Client: How does a small helical binder grip a surface that mixes aromatic rings, charged side chains and loop backbone? The target is cysteine dioxygenase from Pseudomonadota.

Its sequence is: MQNKLQTFVEAINETLAGNPSEEELLDQLKGPFGELIAKDDWLEERYAQPHPDYYQQYLMHLDPQERFSVVSFVWGPGQKTPVHNHTVWGMVGMLRGAEISTRYAAPQPGTEMQILGEDRLEPGMMDLVSPAIGDIHAVRNAFDDQPSISIHVYGANIGKVSRNVFDPTTGMRKDFVSGFSNAG

The starting minibinder is: MSEAEKHFAKLERLIREGGKAEKLIPAYIARNAYRRAVREGDKEFAEKALKILERELAEFERRFMN

Predicted starting complex, target first:
């Protein structure tokens, strides 16, 4: 049986060996990432378990040089993130269920944050984030009565990246680190 | 009780009492980051995570407990 996660990791390693720009990297990874999220037939159950109180972030693969990490995000019914940034590139692919992503403009302190748009991700669809593309959003499960799962790839050990959460009514930011749910 | 243990107990109580649990998600995440960092022996990251947890609990109490 083919290990789709390992196949994707090999594609990332091969692409990185060419020393691509960030734009080239994301463009080259769209195909392999699309194949990873095309069917919900490879995700191990330990990375698919919702929690009743808050969304879960399961680290599935951490590059030994910490150049990237692959994470399963499991959204219980109605669960959502705060408004946050990433500071690194990322790819979000919907595997199971659906999620709604609300994109925000860079904040002006003391002012309500501007919503730039909202997208619904269905299984097989992906979204890209980076400081260059725009990396501030909030995500919620599209369903109030079933879990959803998205696969995320980030250009760092994302659990240790210092980044921000934002109060959308004031534009004020605070330090944020995410860790992972399966680490403790 | 250590400082970390005091913060963990406070967080668990505040989550259990409900009402504004979504405002505590950053605190919950910081606790998980701290626990992982301690398990991995990463003292510097553990200290960062603990400071974030402390901040979030203090802000929650200031904003929502009066």
């Amino acid at each position: 049986m083919q290990n789709k996660l390992q196949t994707f990791v090999e594609a990332i390693n091969e692409t990185l060996a060419g020393n691509p720009s960030e734009e080239e990297l994301l463009d080259q990874l769209k195909g392999p990432f699309g194949e990873l999220i095309a069917k919900d037939d490879w995700l191990e159950e330990r990375y698919a378990q919702p929690h009743p109180d808050y969304y879960q972030q399961y680290l599935m693969h951490l590059d030994p040089q910490e150049r990237f990490s692959v994470v399963s995000f499991v959204w219980g019914p109605g669960q959502k993130t705060p408004v946050h940034n990433h500071t690194v590139w990322g790819m979000v692919g919907m595997l199971r269920g659906a999620e709604i992503s609300t994109r925000y403009a860079a904040p002006q302190p003391g002012t309500e944050m501007q919503i730039l748009g909202e997208d619904r991700l269905e299984p097989g669809m992906m979204d890209l984030v980076s400081p260059a593309i725009g990396d501030i959003h909030a995500v919620r499960n599209a369903f109030d009565d079933q879990p959803s799962i998205s696969i995320h790839v980030y250009g760092a050990n994302i659990g240790k990246v210092s980044r921000n959460v934002f109060d959308p009514t004031t534009g004020m930011r605070k330090d944020f680190v995410s860790g992972f749910s399966n680490a403790g | 009780m250590s400082e970390a243990e005091k913060h963990f107990a406070k967080l668990e109580r505040l989550i259990r009492e409900g009402g504004k649990a979504e405002k505590l998600i950053p605190a919950y995440i910081a606790r998980n980051a701290y626990r992982r960092a301690v398990r991995e022996g990463d003292k510097e990251f553990a200290e960062k995570a603990l400071k974030i947890l402390e901040r979030e609990l203090a802000e929650f109490e200031r904003r929502f407990m009066n």

Consultant: It has to cover oily patches while giving polar groups suitable partners, here mainly using helices 2 and 3. The structures and outcomes we discuss are all computed, not measured. Each trial edits the best binder so far, the template.

Client: If we introduce Y28Q and R36K, should we expect improvement?

Consultant: No, expect a decline. On helix 2, Y28 rests against target Y54, and R36 against target F180 and A183. The variant has no reliable placement. Both edits remove flat groups suited to aromatic neighbors, but their effects can't be separated.

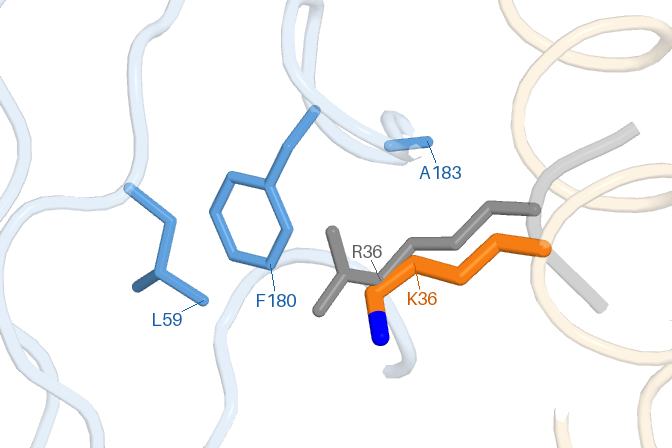
R36K is shown with the old side chain gray, the new one orange, and target L59, F180 and A183 blue. In every panel, a dashed line is a polar contact in that particular model; the description keeps to bonds found in a majority of the models.

Client: Would R63F make the binder better?

Consultant: Probably not; it looks unchanged. R63 on helix 3 only grazes target D167, and phenylalanine finds no lasting partner, so little seems at stake.

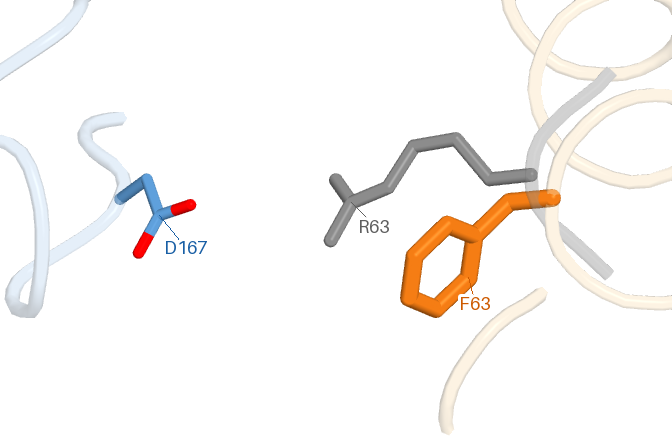
R63F is shown beside target D167.

Client: In which direction do F45A and R63Y push binding?

Consultant: Downward, by prediction. F45 on helix 3 lies against target K160 and V177, and the variant's position is uncertain. Losing the ring could uncover that patch, though the tyrosine may also contribute.

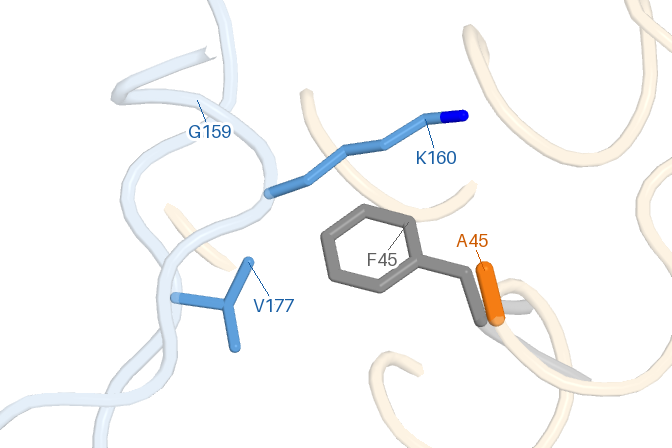
F45A is shown with target G159, K160 and V177.

Client: If we introduce R31Q, should the binder improve?

Consultant: Yes, improvement is expected, and R31Q enters the template. R31 on helix 2 just brushes target Y54, while glutamine makes no consistent contact. The edit removes a positive charge, but the contacts don't explain the gain.

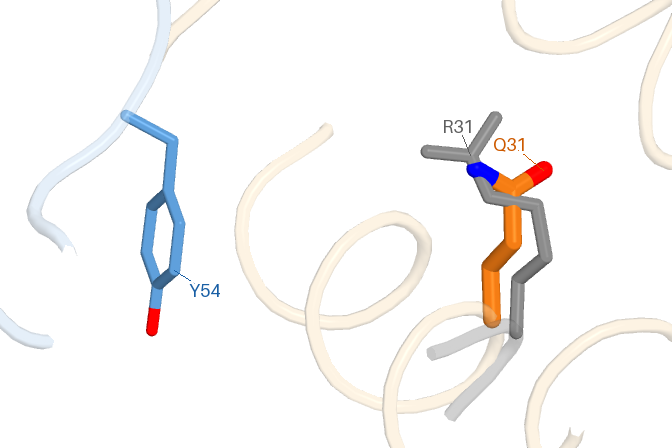
R31Q is shown near target Y54.

Client: Would K48H with E56W make it better?

Consultant: Probably not; it looks far worse, with no dependable bound arrangement. On the template's helix 3, K48 hydrogen-bonds to target S162 and touches V177, while E56 forms a salt bridge with target K174. Histidine has less reach and tryptophan is bulky and uncharged, so either could be responsible.

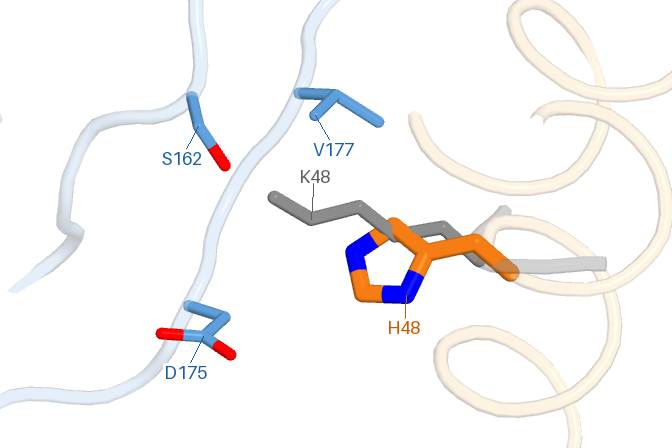
K48H, overlaid on the template's pose, is shown with target S162, D175 and V177.

Client: Which way does I52V push binding?

Consultant: Sharply downward, in the prediction. I52 on helix 3 nestles against target D175, F176 and V177. Valine is only one carbon smaller, yet the binder can no longer be placed confidently, which suggests a close fit that needs isoleucine's reach.

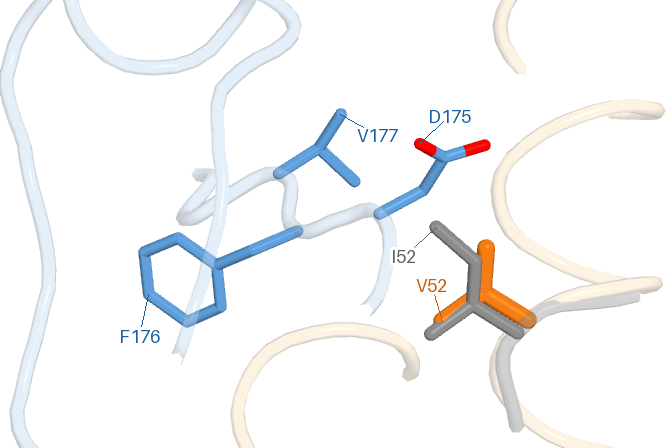
I52V is shown against target D175, F176 and V177.

Client: With P26L, should we expect improvement?

Consultant: Yes, a large one is expected, and L26 joins the template. Proline on helix 2 has no stable target contact, whereas leucine reaches target V165 and F176, plausibly burying their nonpolar surfaces. Removing proline may also steady the helix. Elsewhere, binder I15 now meets target Y54, and binder A21 touches target D53 while its backbone hydrogen-bonds to Y54.

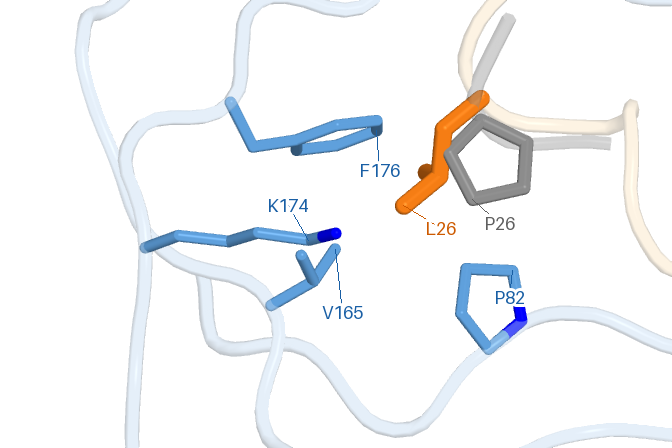
P26L is shown with target P82, V165, K174 and F176.

Client: Would E22D improve things?

Consultant: Probably not; it looks about the same, so E22 stays. The shorter aspartate on helix 2 gives up a salt bridge with target K80. That pairing apparently adds little, perhaps because water competes for both charges.

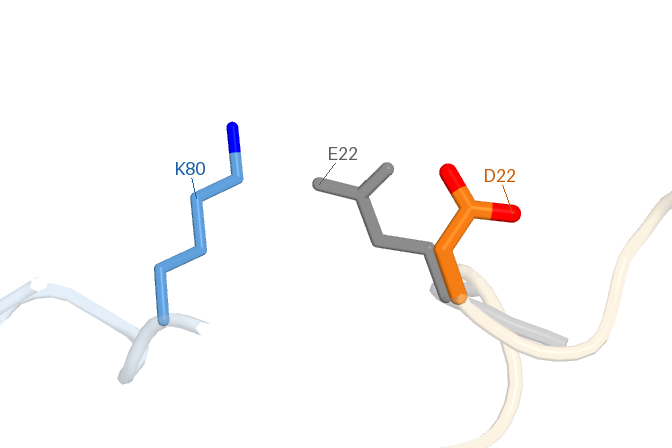
E22D is shown beside target K80.

Client: Where do A21L and E56G take binding?

Consultant: Far downward, as modelled, with no convincing placement. Leucine may crowd the spot where A21, on helix 2, meets target D53 and Y54. Glycine removes the charge that pairs with target K174 and may loosen helix 3. Neither edit can be blamed alone.

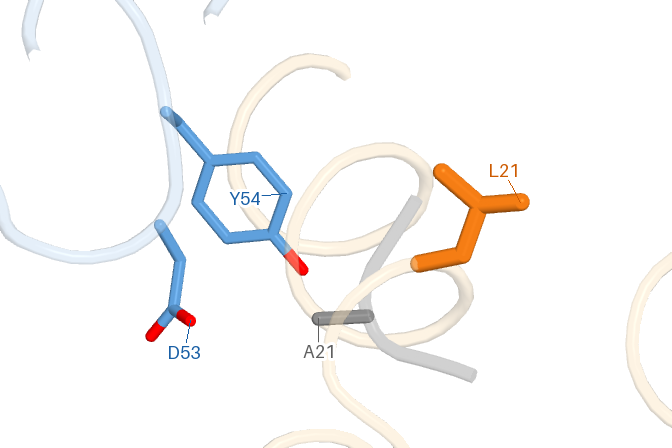
A21L, overlaid on the template's pose, is shown with target D53 and Y54.

Client: If we introduce Y28F, should we expect a gain?

Consultant: No, expect a decline. Phenylalanine still lies against target Y54 and also touches D53, but lacks the hydroxyl that bonds to target Q56. Target Y54 also loses its contacts with binder I15, A21 and I25. New ones, from binder I29 to target Y55 and binder N32 to Y54, apparently don't compensate. The hydroxyl may help align this part of the interface.

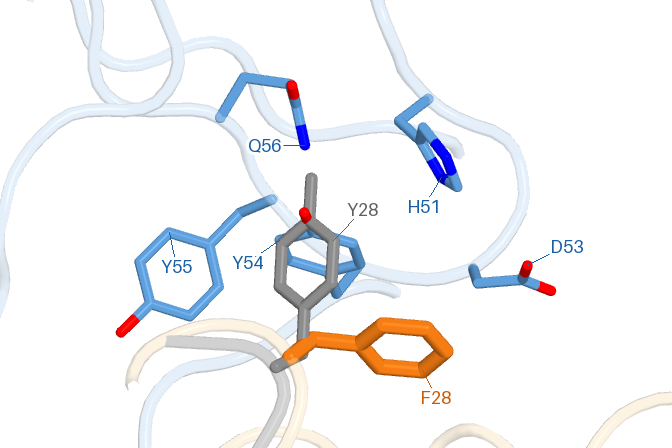
Y28F is shown with target D53, Y54, Y55 and Q56.

Client: Would I15A with I29G make the binder better?

Consultant: Probably, yes, and both enter the template. On helix 1, A15 gives up isoleucine's contact with target Y54. On helix 2, I29 presses against target F176 and S178, while glycine only skims V177, S178 and G179.

Binder E12 now touches and hydrogen-bonds to target Y54, though it nears the like-charged D53. The binder's A21 backbone bond to Y54 goes, as does its E40 salt bridge with target K160. Smaller side chains may let the helices settle differently, but neither edit earns sole credit.

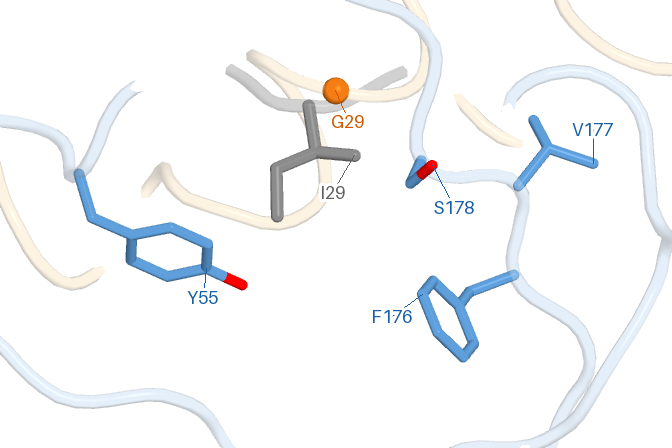
I29G is shown with target Y55, F176, V177 and S178.

Client: In which direction does F45A alone push binding?

Consultant: Downward, by prediction. Alanine no longer reaches target K160 and V177. Binder N32 and R36 pick up target G184, while binder E12 leaves target Y54. With the edit isolated, the ring's packing does appear to matter.

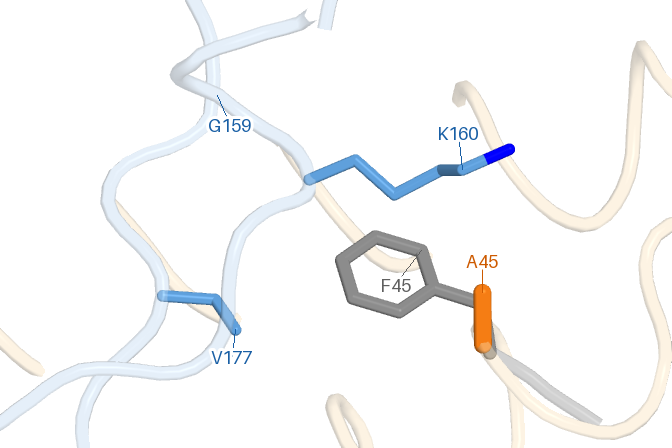
F45A is shown beside target G159, K160 and V177.

Client: If we introduce A49P, should the binder improve?

Consultant: No, expect no meaningful change, so A49 stays. Either residue only brushes target V177. Proline usually strains a helix, and the contacts don't explain why helix 3 tolerates it.

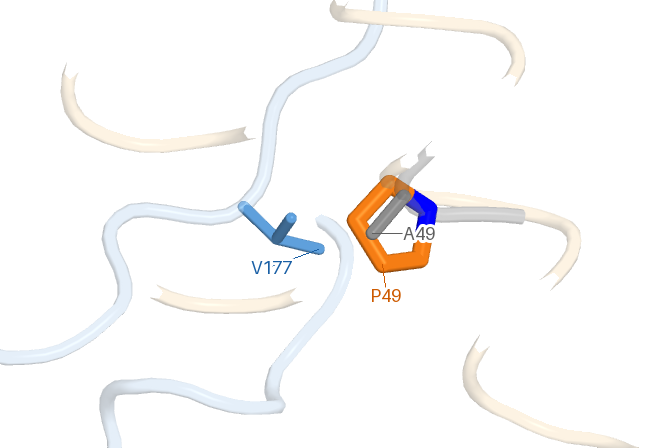
A49P is shown near target V177.

Client: Would F45Q make it better?

Consultant: Probably not; it looks worse. Glutamine hydrogen-bonds to the backbone of target K160 but gives up the ring's packing against K160 and V177. Again, binder E12 leaves target Y54 as binder N32 and R36 meet target G184. A polar bond seems a poor substitute for nonpolar cover here.

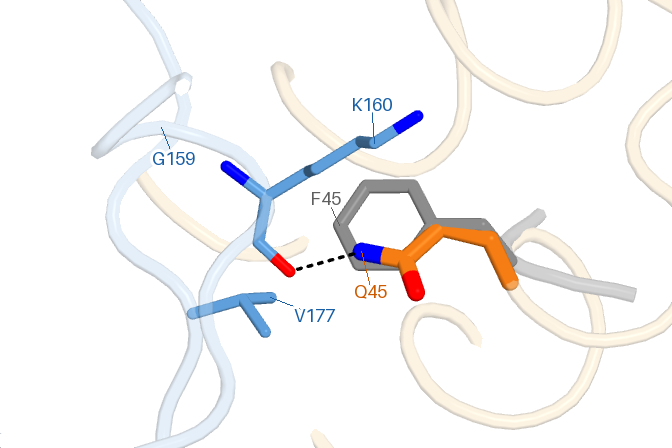
F45Q is shown with target G159, K160 and V177.

Client: Which way does G29N push binding?

Consultant: Nowhere; predicted binding stays about level, and the template keeps glycine. Asparagine hydrogen-bonds to target Y55 and rests against F176 and S178, and binder E40 regains its salt bridge with target K160. The cost of stripping water from these polar groups may offset the added contacts.

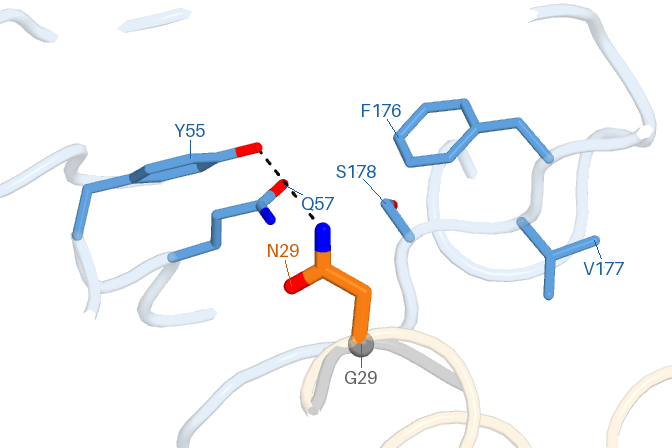
G29N is shown with target Y55, F176, V177 and S178.

Client: Which design comes out best overall?

Consultant: The one carrying I15A, P26L, I29G and R31Q. It is predicted to be far better than the start, with a confidently modelled interface.

Its sequence is: MSEAEKHFAKLERLAREGGKAEKLILAYGAQNAYRRAVREGDKEFAEKALKILERELAEFERRFMN

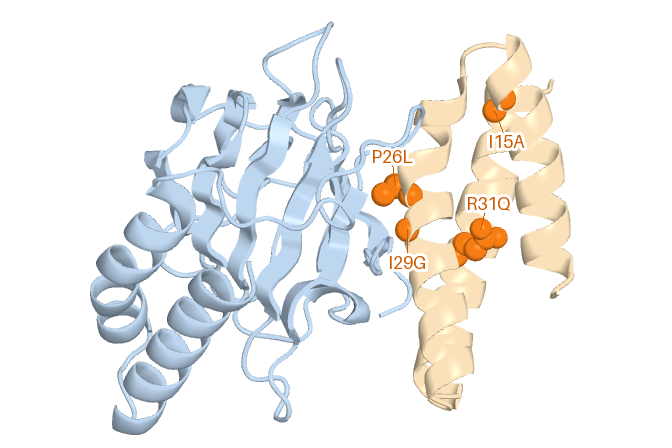
The final complex shows the target in pale blue and the binder in pale orange, with side chains that differ from the start as orange spheres.

Client: So what does this target want from a binder?

Consultant: The predictions favor nonpolar cover around target V165, F176 and V177, supplied by binder L26, I52 and F45. They also favor tyrosine at binder position 28, with its ring against target Y54 and its hydroxyl bonded to Q56. Single edits support each choice, as they do glutamine over arginine at 31.

Small residues at binder positions 15 and 29 are favored as a pair, though 29 also accepts asparagine. Other preferences are less certain because they come from combined edits: compact A21 beside target D53, R36 against target F180, K48 reaching target S162 and D175, and acidic E56 facing target K174.

The predictions argue against shortening binder I52, swapping F45 for a small or polar side chain, or removing Y28's hydroxyl. An extra hydrogen bond or salt bridge doesn't guarantee a gain, so preserve the nonpolar fit first.